# Fitting a nanobody to a dehydrogenase surface

A surface that mixes charged and hydrophobic groups poses a double problem: a binder must cover the nonpolar patches without stranding nearby charges away from water. The site considered here, on a 3-hydroxyacyl-CoA dehydrogenase C-terminal domain-containing protein, was largely helical and set leucines, an alanine and a phenylalanine among acidic and basic side chains.

Target sequence: MPFEVRRESVGFIFNRIWAAIKREALMVVQEGVATPEDVDRIFQDVFRSPAGPFRMMDQVGLDVVLDVEEHYAQVRDGIPEGPRMLLREYLARGDFGVKSGRGFYADYDGVP

Starting nanobody (VHH), 121 residues: QVQLVESGGGLVQAGGSLRLSCAASGFTISNKLMRWYRQAPGKEREWVAAIWTKEGYTYYADSVKGRFTISRDNAKNTVYLQMNSLKPEDTAVYYCNVIEYKRGGSSNSYWGQGTQVTVSA

Residues are numbered sequentially along each chain, not by an antibody scheme. All structures and outcomes came from prediction rather than measurement. Each mutant was compared with the parent sequence, meaning the best design up to that point.

1. The first mutant had lysine in place of Tyr101, a CDR3 residue that lay against target Asp67 and hydrogen-bonded to its backbone. With this substitution, the binder was predicted to hold the target more firmly. Lys101 stayed against Asp67 and formed a salt bridge with it, while binder Glu55 gained contact with target Arg88. Pairing opposite charges plausibly helped, and Lys101 entered the parent sequence.

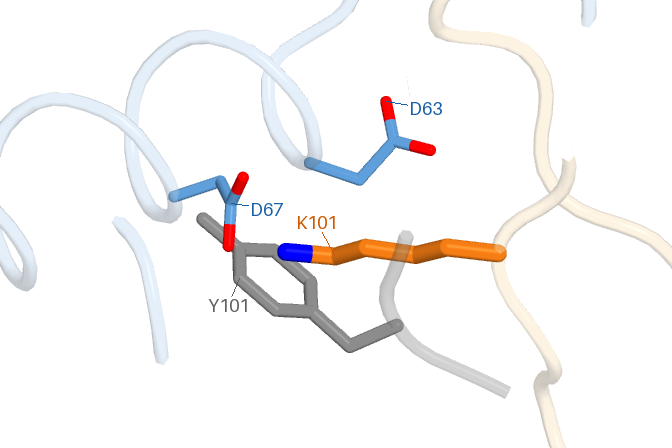
Lysine (orange) in place of Tyr101 (gray, from the old binder overlaid on the new pose), with target Asp63 and Asp67 in blue. Throughout, dashed lines are the polar contacts of just the one model drawn; the text counts only contacts that most of the models share.

2. Aspartate was put in place of Trp52 in CDR2, which touched target Leu66, Arg88 and Leu91 and hydrogen-bonded to the Arg88 backbone. The substitution yielded a far looser predicted binder. No reliable binding pose emerged, probably because a small, charged group could not cover the nonpolar surface beneath the ring.

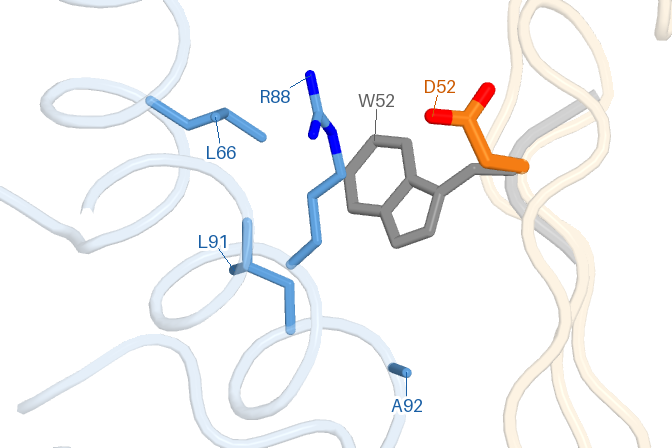
Aspartate in place of Trp52, with target Leu66, Arg88, Leu91 and Ala92.

3. Leucine was tried in place of Tyr59, a CDR2 residue resting on target Glu89 and Ala92. Computed affinity stood far below that of the parent sequence, and the binder could not be placed with confidence. Hydrophobic character alone seemed insufficient without the reach, flat ring or hydroxyl of tyrosine.

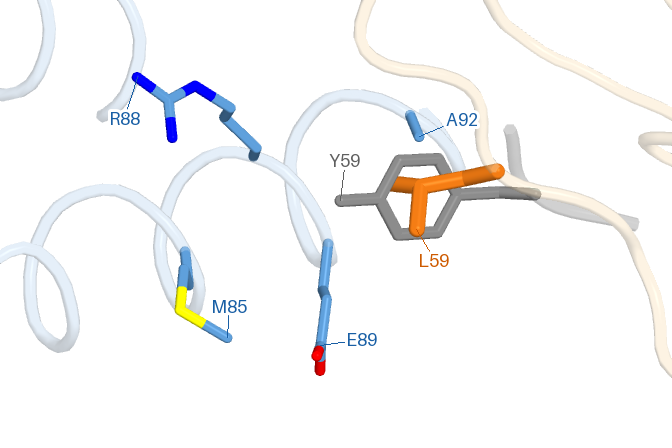
Leucine in place of Tyr59, with target Met85, Arg88, Glu89 and Ala92.

4. This mutant carried arginine in place of Lys101, the salt-bridge partner of target Asp67. In the model, it held the target about as firmly as the parent sequence. Arg101 only grazed target Leu66 and Glu70, and binder Glu55 lost its packing against target Arg88. The bridge to Asp67 thus appeared dispensable, but with no gain, lysine stayed.

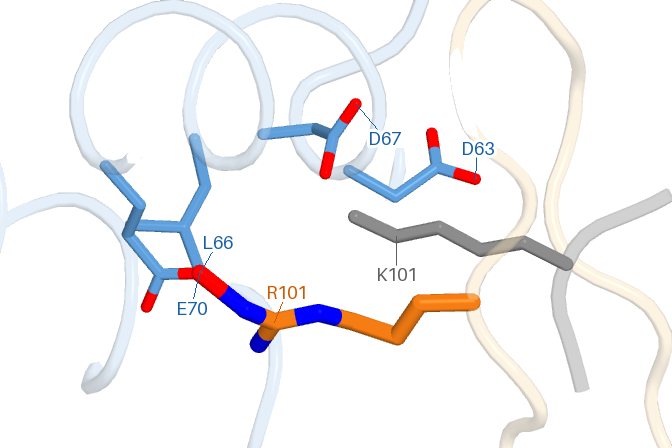
Arginine in place of Lys101, with target Asp63, Leu66, Asp67 and Glu70.

5. Valine went in place of Arg35 in CDR1, which made only glancing contact with target Leu91 through Gly94 and with Phe96. This yielded a much looser binder in the prediction, with no dependable pose. Such light contacts did not explain so large a loss; the long side chain may also have supported neighboring binder residues.

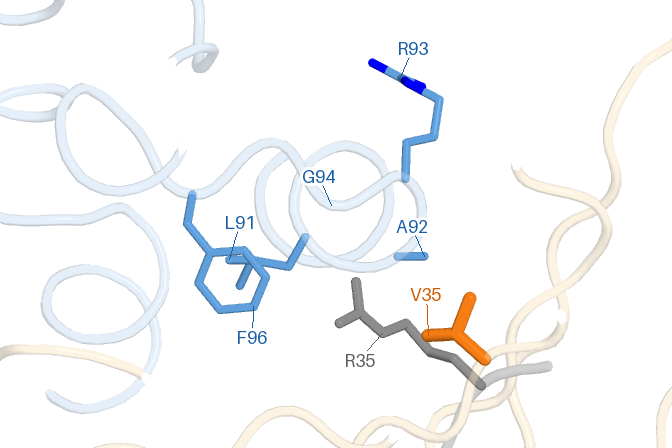
Valine in place of Arg35, with target Leu91, Ala92, Arg93, Gly94 and Phe96.

6. Glutamine was introduced in place of Ser107, a CDR3 residue hydrogen-bonded to target Asp63. Predicted affinity stood roughly level with that of the parent sequence, which kept serine. Gln107 merely brushed target Asp63 and Phe96, and binder Glu55 no longer packed against target Arg88. The serine's hydrogen bond apparently contributed little on balance.

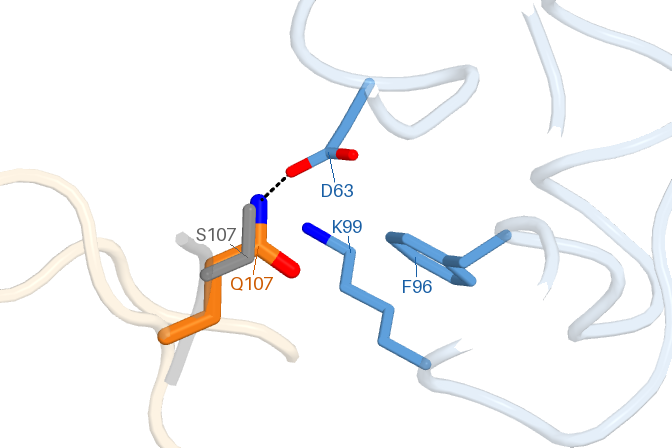
Glutamine in place of Ser107, with target Asp63, Phe96 and Lys99.

7. Two substitutions came together: leucine in place of Glu55 in CDR2 and asparagine in place of Gly105 in CDR3. Glu55 lay against target Arg88 in a salt bridge, though near the like charge of target Glu70, while Gly105 skimmed target Asp63 and Val64. With both changes, the binder was predicted to hold the target less firmly. Leu55 found no lasting contact, and Asn105 grazed target Val64 and Lys99. Target Asp63 gained a salt bridge to binder Lys101 but lost a hydrogen bond to binder Ser107. Losing the Arg88 bridge may have outweighed any relief of repulsion, although neither substitution was isolated.

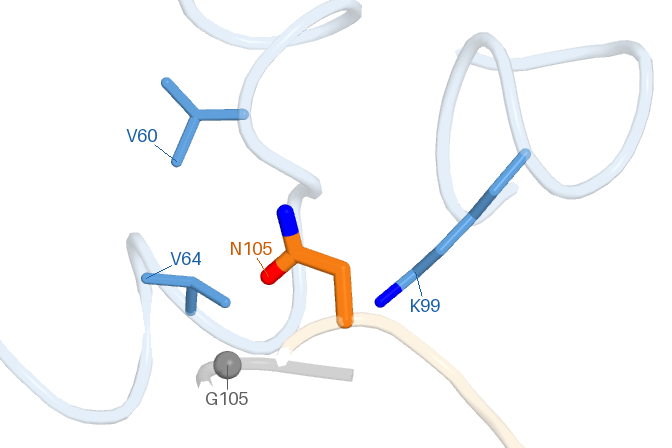
Asparagine in place of Gly105, with target Val60, Val64 and Lys99.

8. This CDR2 mutant had glycine in place of Ala50, which touched target Ala92, and phenylalanine in place of Tyr57, which lay on target Arg88. The pair yielded a looser predicted binder. Phe57 preserved the Arg88 contact, whereas Gly50 made no persistent contact. The missing methyl group was a likely cause, but the missing hydroxyl could not be excluded.

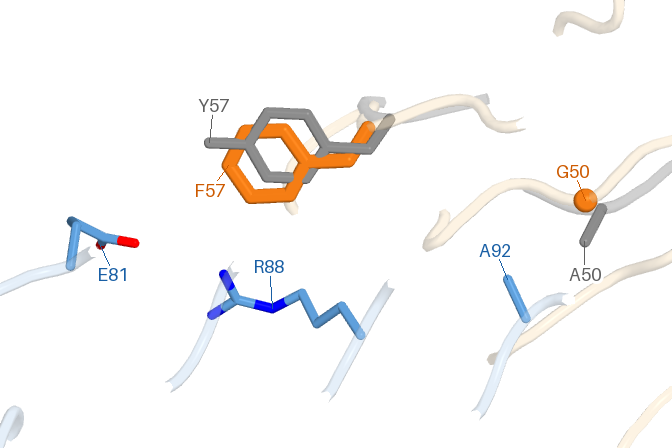
Glycine in place of Ala50 and phenylalanine in place of Tyr57, with target Glu81, Arg88 and Ala92.

9. Tryptophan was placed at position 55, replacing the glutamate paired with target Arg88. Modelled affinity stood below that of the parent sequence. Trp55 lay against both target Glu70 and Arg88, but this packing apparently did not repay the loss of the salt bridge.

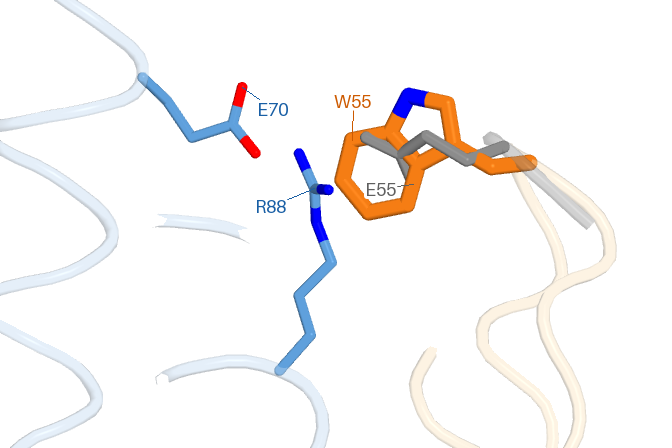
Tryptophan in place of Glu55, with target Glu70 and Arg88.

10. Aspartate went in place of Leu33, a CDR1 residue nestled against target Leu91 and Ala92. With it, the binder was expected to hold the target far less firmly, and no credible pose was found. Burying a carboxylate against these nonpolar side chains would probably strip it of water without supplying a partner.

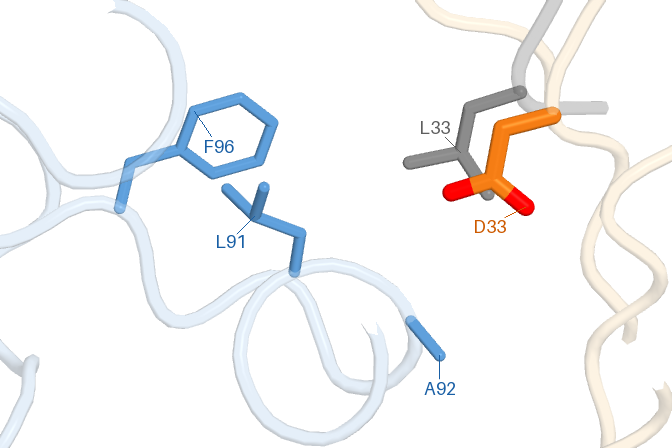
Aspartate in place of Leu33, with target Leu91, Ala92 and Phe96.

11. Histidine was tried in place of Ala50, whose methyl group met target Ala92. The substitution yielded a far looser binder by computation, and the arrangement of the complex was uncertain. The ring was probably too large for the space between the two proteins.

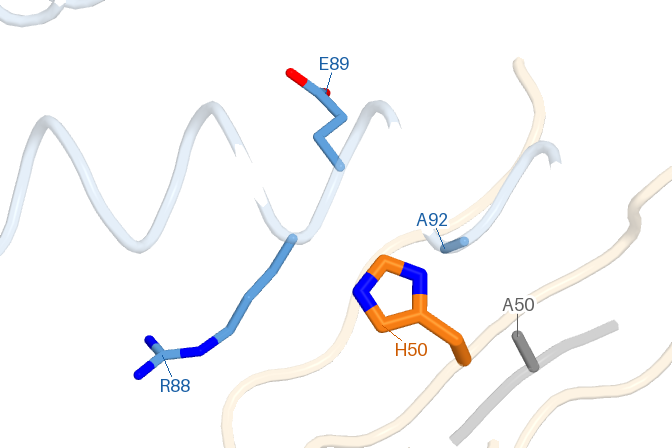
Histidine in place of Ala50, with target Arg88, Glu89 and Ala92.

12. This mutant had isoleucine in place of Glu100, a CDR3 residue with no sustained target contact. Predicted affinity stood above that of the parent sequence. Ile100 made no steady contact either, and binder Glu55 lost its packing on target Arg88 while keeping the salt bridge, so the contacts did not explain the gain. Removing a negative charge near an acidic surface, or steadying the loop, may have helped. Ile100 was carried forward with Lys101.

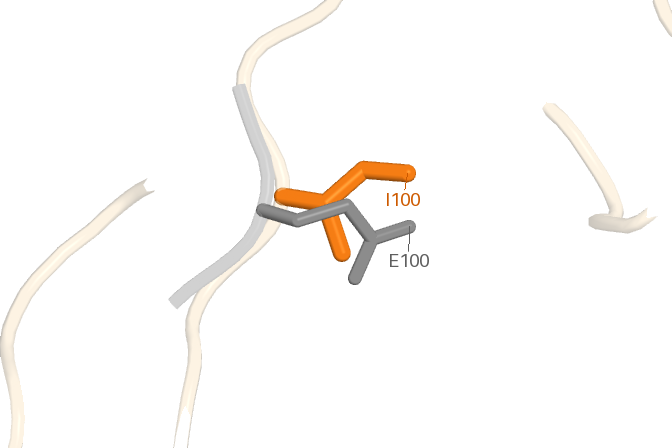
Isoleucine in place of Glu100, with no target residue near enough to be drawn.

13. Tyrosine in place of Ala50 was combined with aspartate in place of Gly105. The alanine rested on target Ala92, and the glycine lightly touched target Asp63, Val64 and Asp67. With these substitutions, the binder was predicted to hold the target much less firmly and had no trustworthy pose. Crowding at position 50 would agree with the histidine mutant, though repulsion between Asp105 and the target's aspartates could also have contributed.

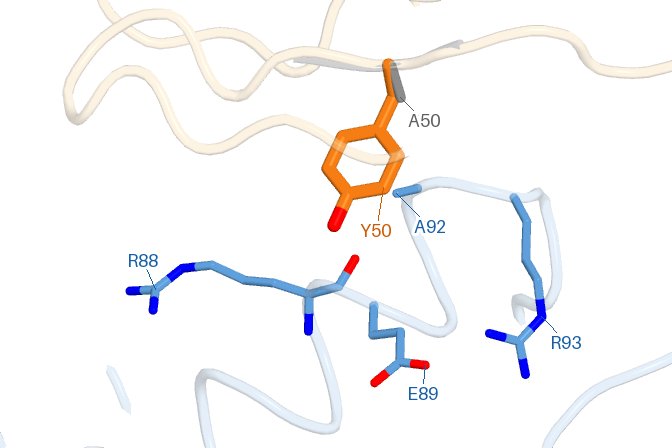
Tyrosine in place of Ala50, overlaid on the earlier design's pose, with target Arg88, Glu89, Ala92 and Arg93.

14. Phenylalanine was put in place of Trp52, which spanned target Leu66, Arg88 and Leu91. This yielded a binder predicted to be about equivalent to the parent sequence, so tryptophan stayed. Phe52 kept only the packing against Arg88, and binder Ser107 lost its backbone hydrogen bond to target Asp63. Set beside the aspartate mutant, this suggested that an aromatic ring mattered more than the tryptophan's hydrogen bond.

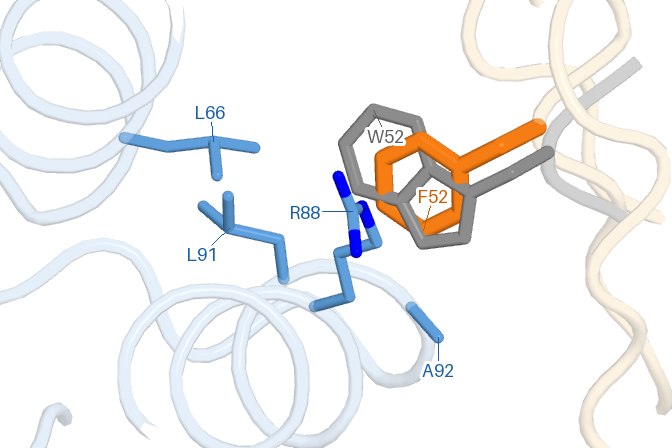
Phenylalanine in place of Trp52, with target Leu66, Arg88, Leu91 and Ala92.

15. Aspartate in place of Glu55 shortened the side chain that bridged to target Arg88 near target Glu70. Computed affinity stood far below that of the parent sequence. Asp55 scarcely reached Arg88, and binder Tyr57 lost its contact with that residue too. Since the charge was unchanged, reach appeared to be decisive.

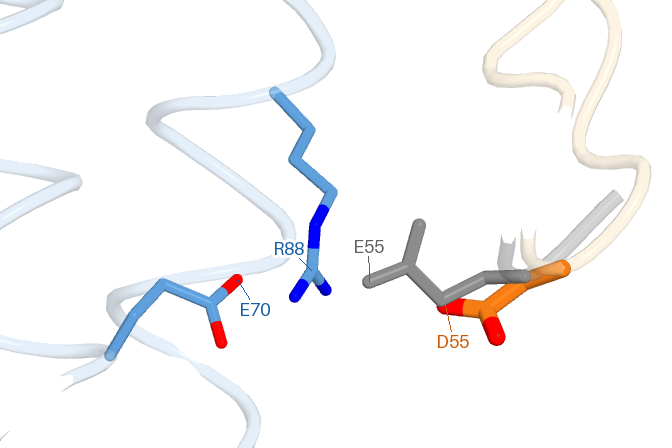
Aspartate in place of Glu55, with target Glu70 and Arg88.

16. This CDR3 mutant had valine in place of Ile99, which touched target Phe96, and phenylalanine in place of Lys101, which paired with target Asp67. With both, the binder was predicted to hold the target more firmly. Val99 kept the Phe96 contact, Phe101 lay against target Asp63 and Leu91, and binder Ser107 gained packing against Asp63. Broader packing may have more than replaced the salt bridge, but neither substitution could be credited alone. Both were retained.

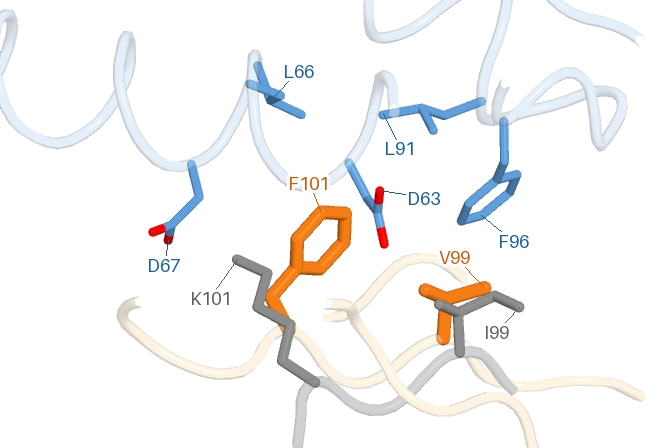
Valine in place of Ile99 and phenylalanine in place of Lys101, with target Asp63, Leu66, Asp67, Leu91 and Phe96.

The best design overall carried Val99, Ile100 and Phe101. Its interface was modelled with confidence, and its predicted binding was far better than that of the starting nanobody.

Final sequence: QVQLVESGGGLVQAGGSLRLSCAASGFTISNKLMRWYRQAPGKEREWVAAIWTKEGYTYYADSVKGRFTISRDNAKNTVYLQMNSLKPEDTAVYYCNVVIFKRGGSSNSYWGQGTQVTVSA

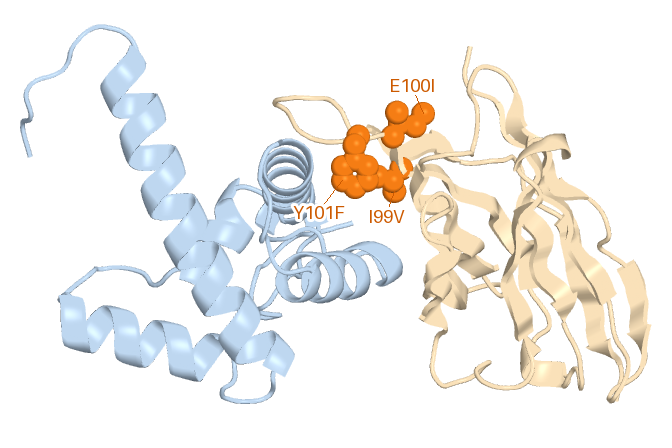
The final complex, with the target pale blue, the binder pale orange and the side chains that differ from the start as orange spheres.

The predictions favored a close, largely nonpolar fit around target Leu91 and Ala92. On the binder, this meant leucine at 33, a small alanine at 50, tryptophan or phenylalanine at 52, and tyrosine at 59. They also favored keeping Arg35, which hydrogen-bonded to the backbone of target Leu91 in the final model. Framework Trp47 contacted target Ala92 and Arg93 but was never varied. Target Arg88 was best served by a glutamate at 55, long enough to form a salt bridge, with the ring of binder Tyr57 alongside.

CDR3 allowed more freedom. There the predictions favored valine, isoleucine and phenylalanine together at 99 to 101, with the outer two meeting target Phe96, Leu91 and Asp63, while the polar contacts tested at 101 and 107 were expendable. They argued against aspartate at 33 or 52, bulky rings at 50, shorter aliphatic side chains at 35 or 59, and a shorter or uncharged residue at 55.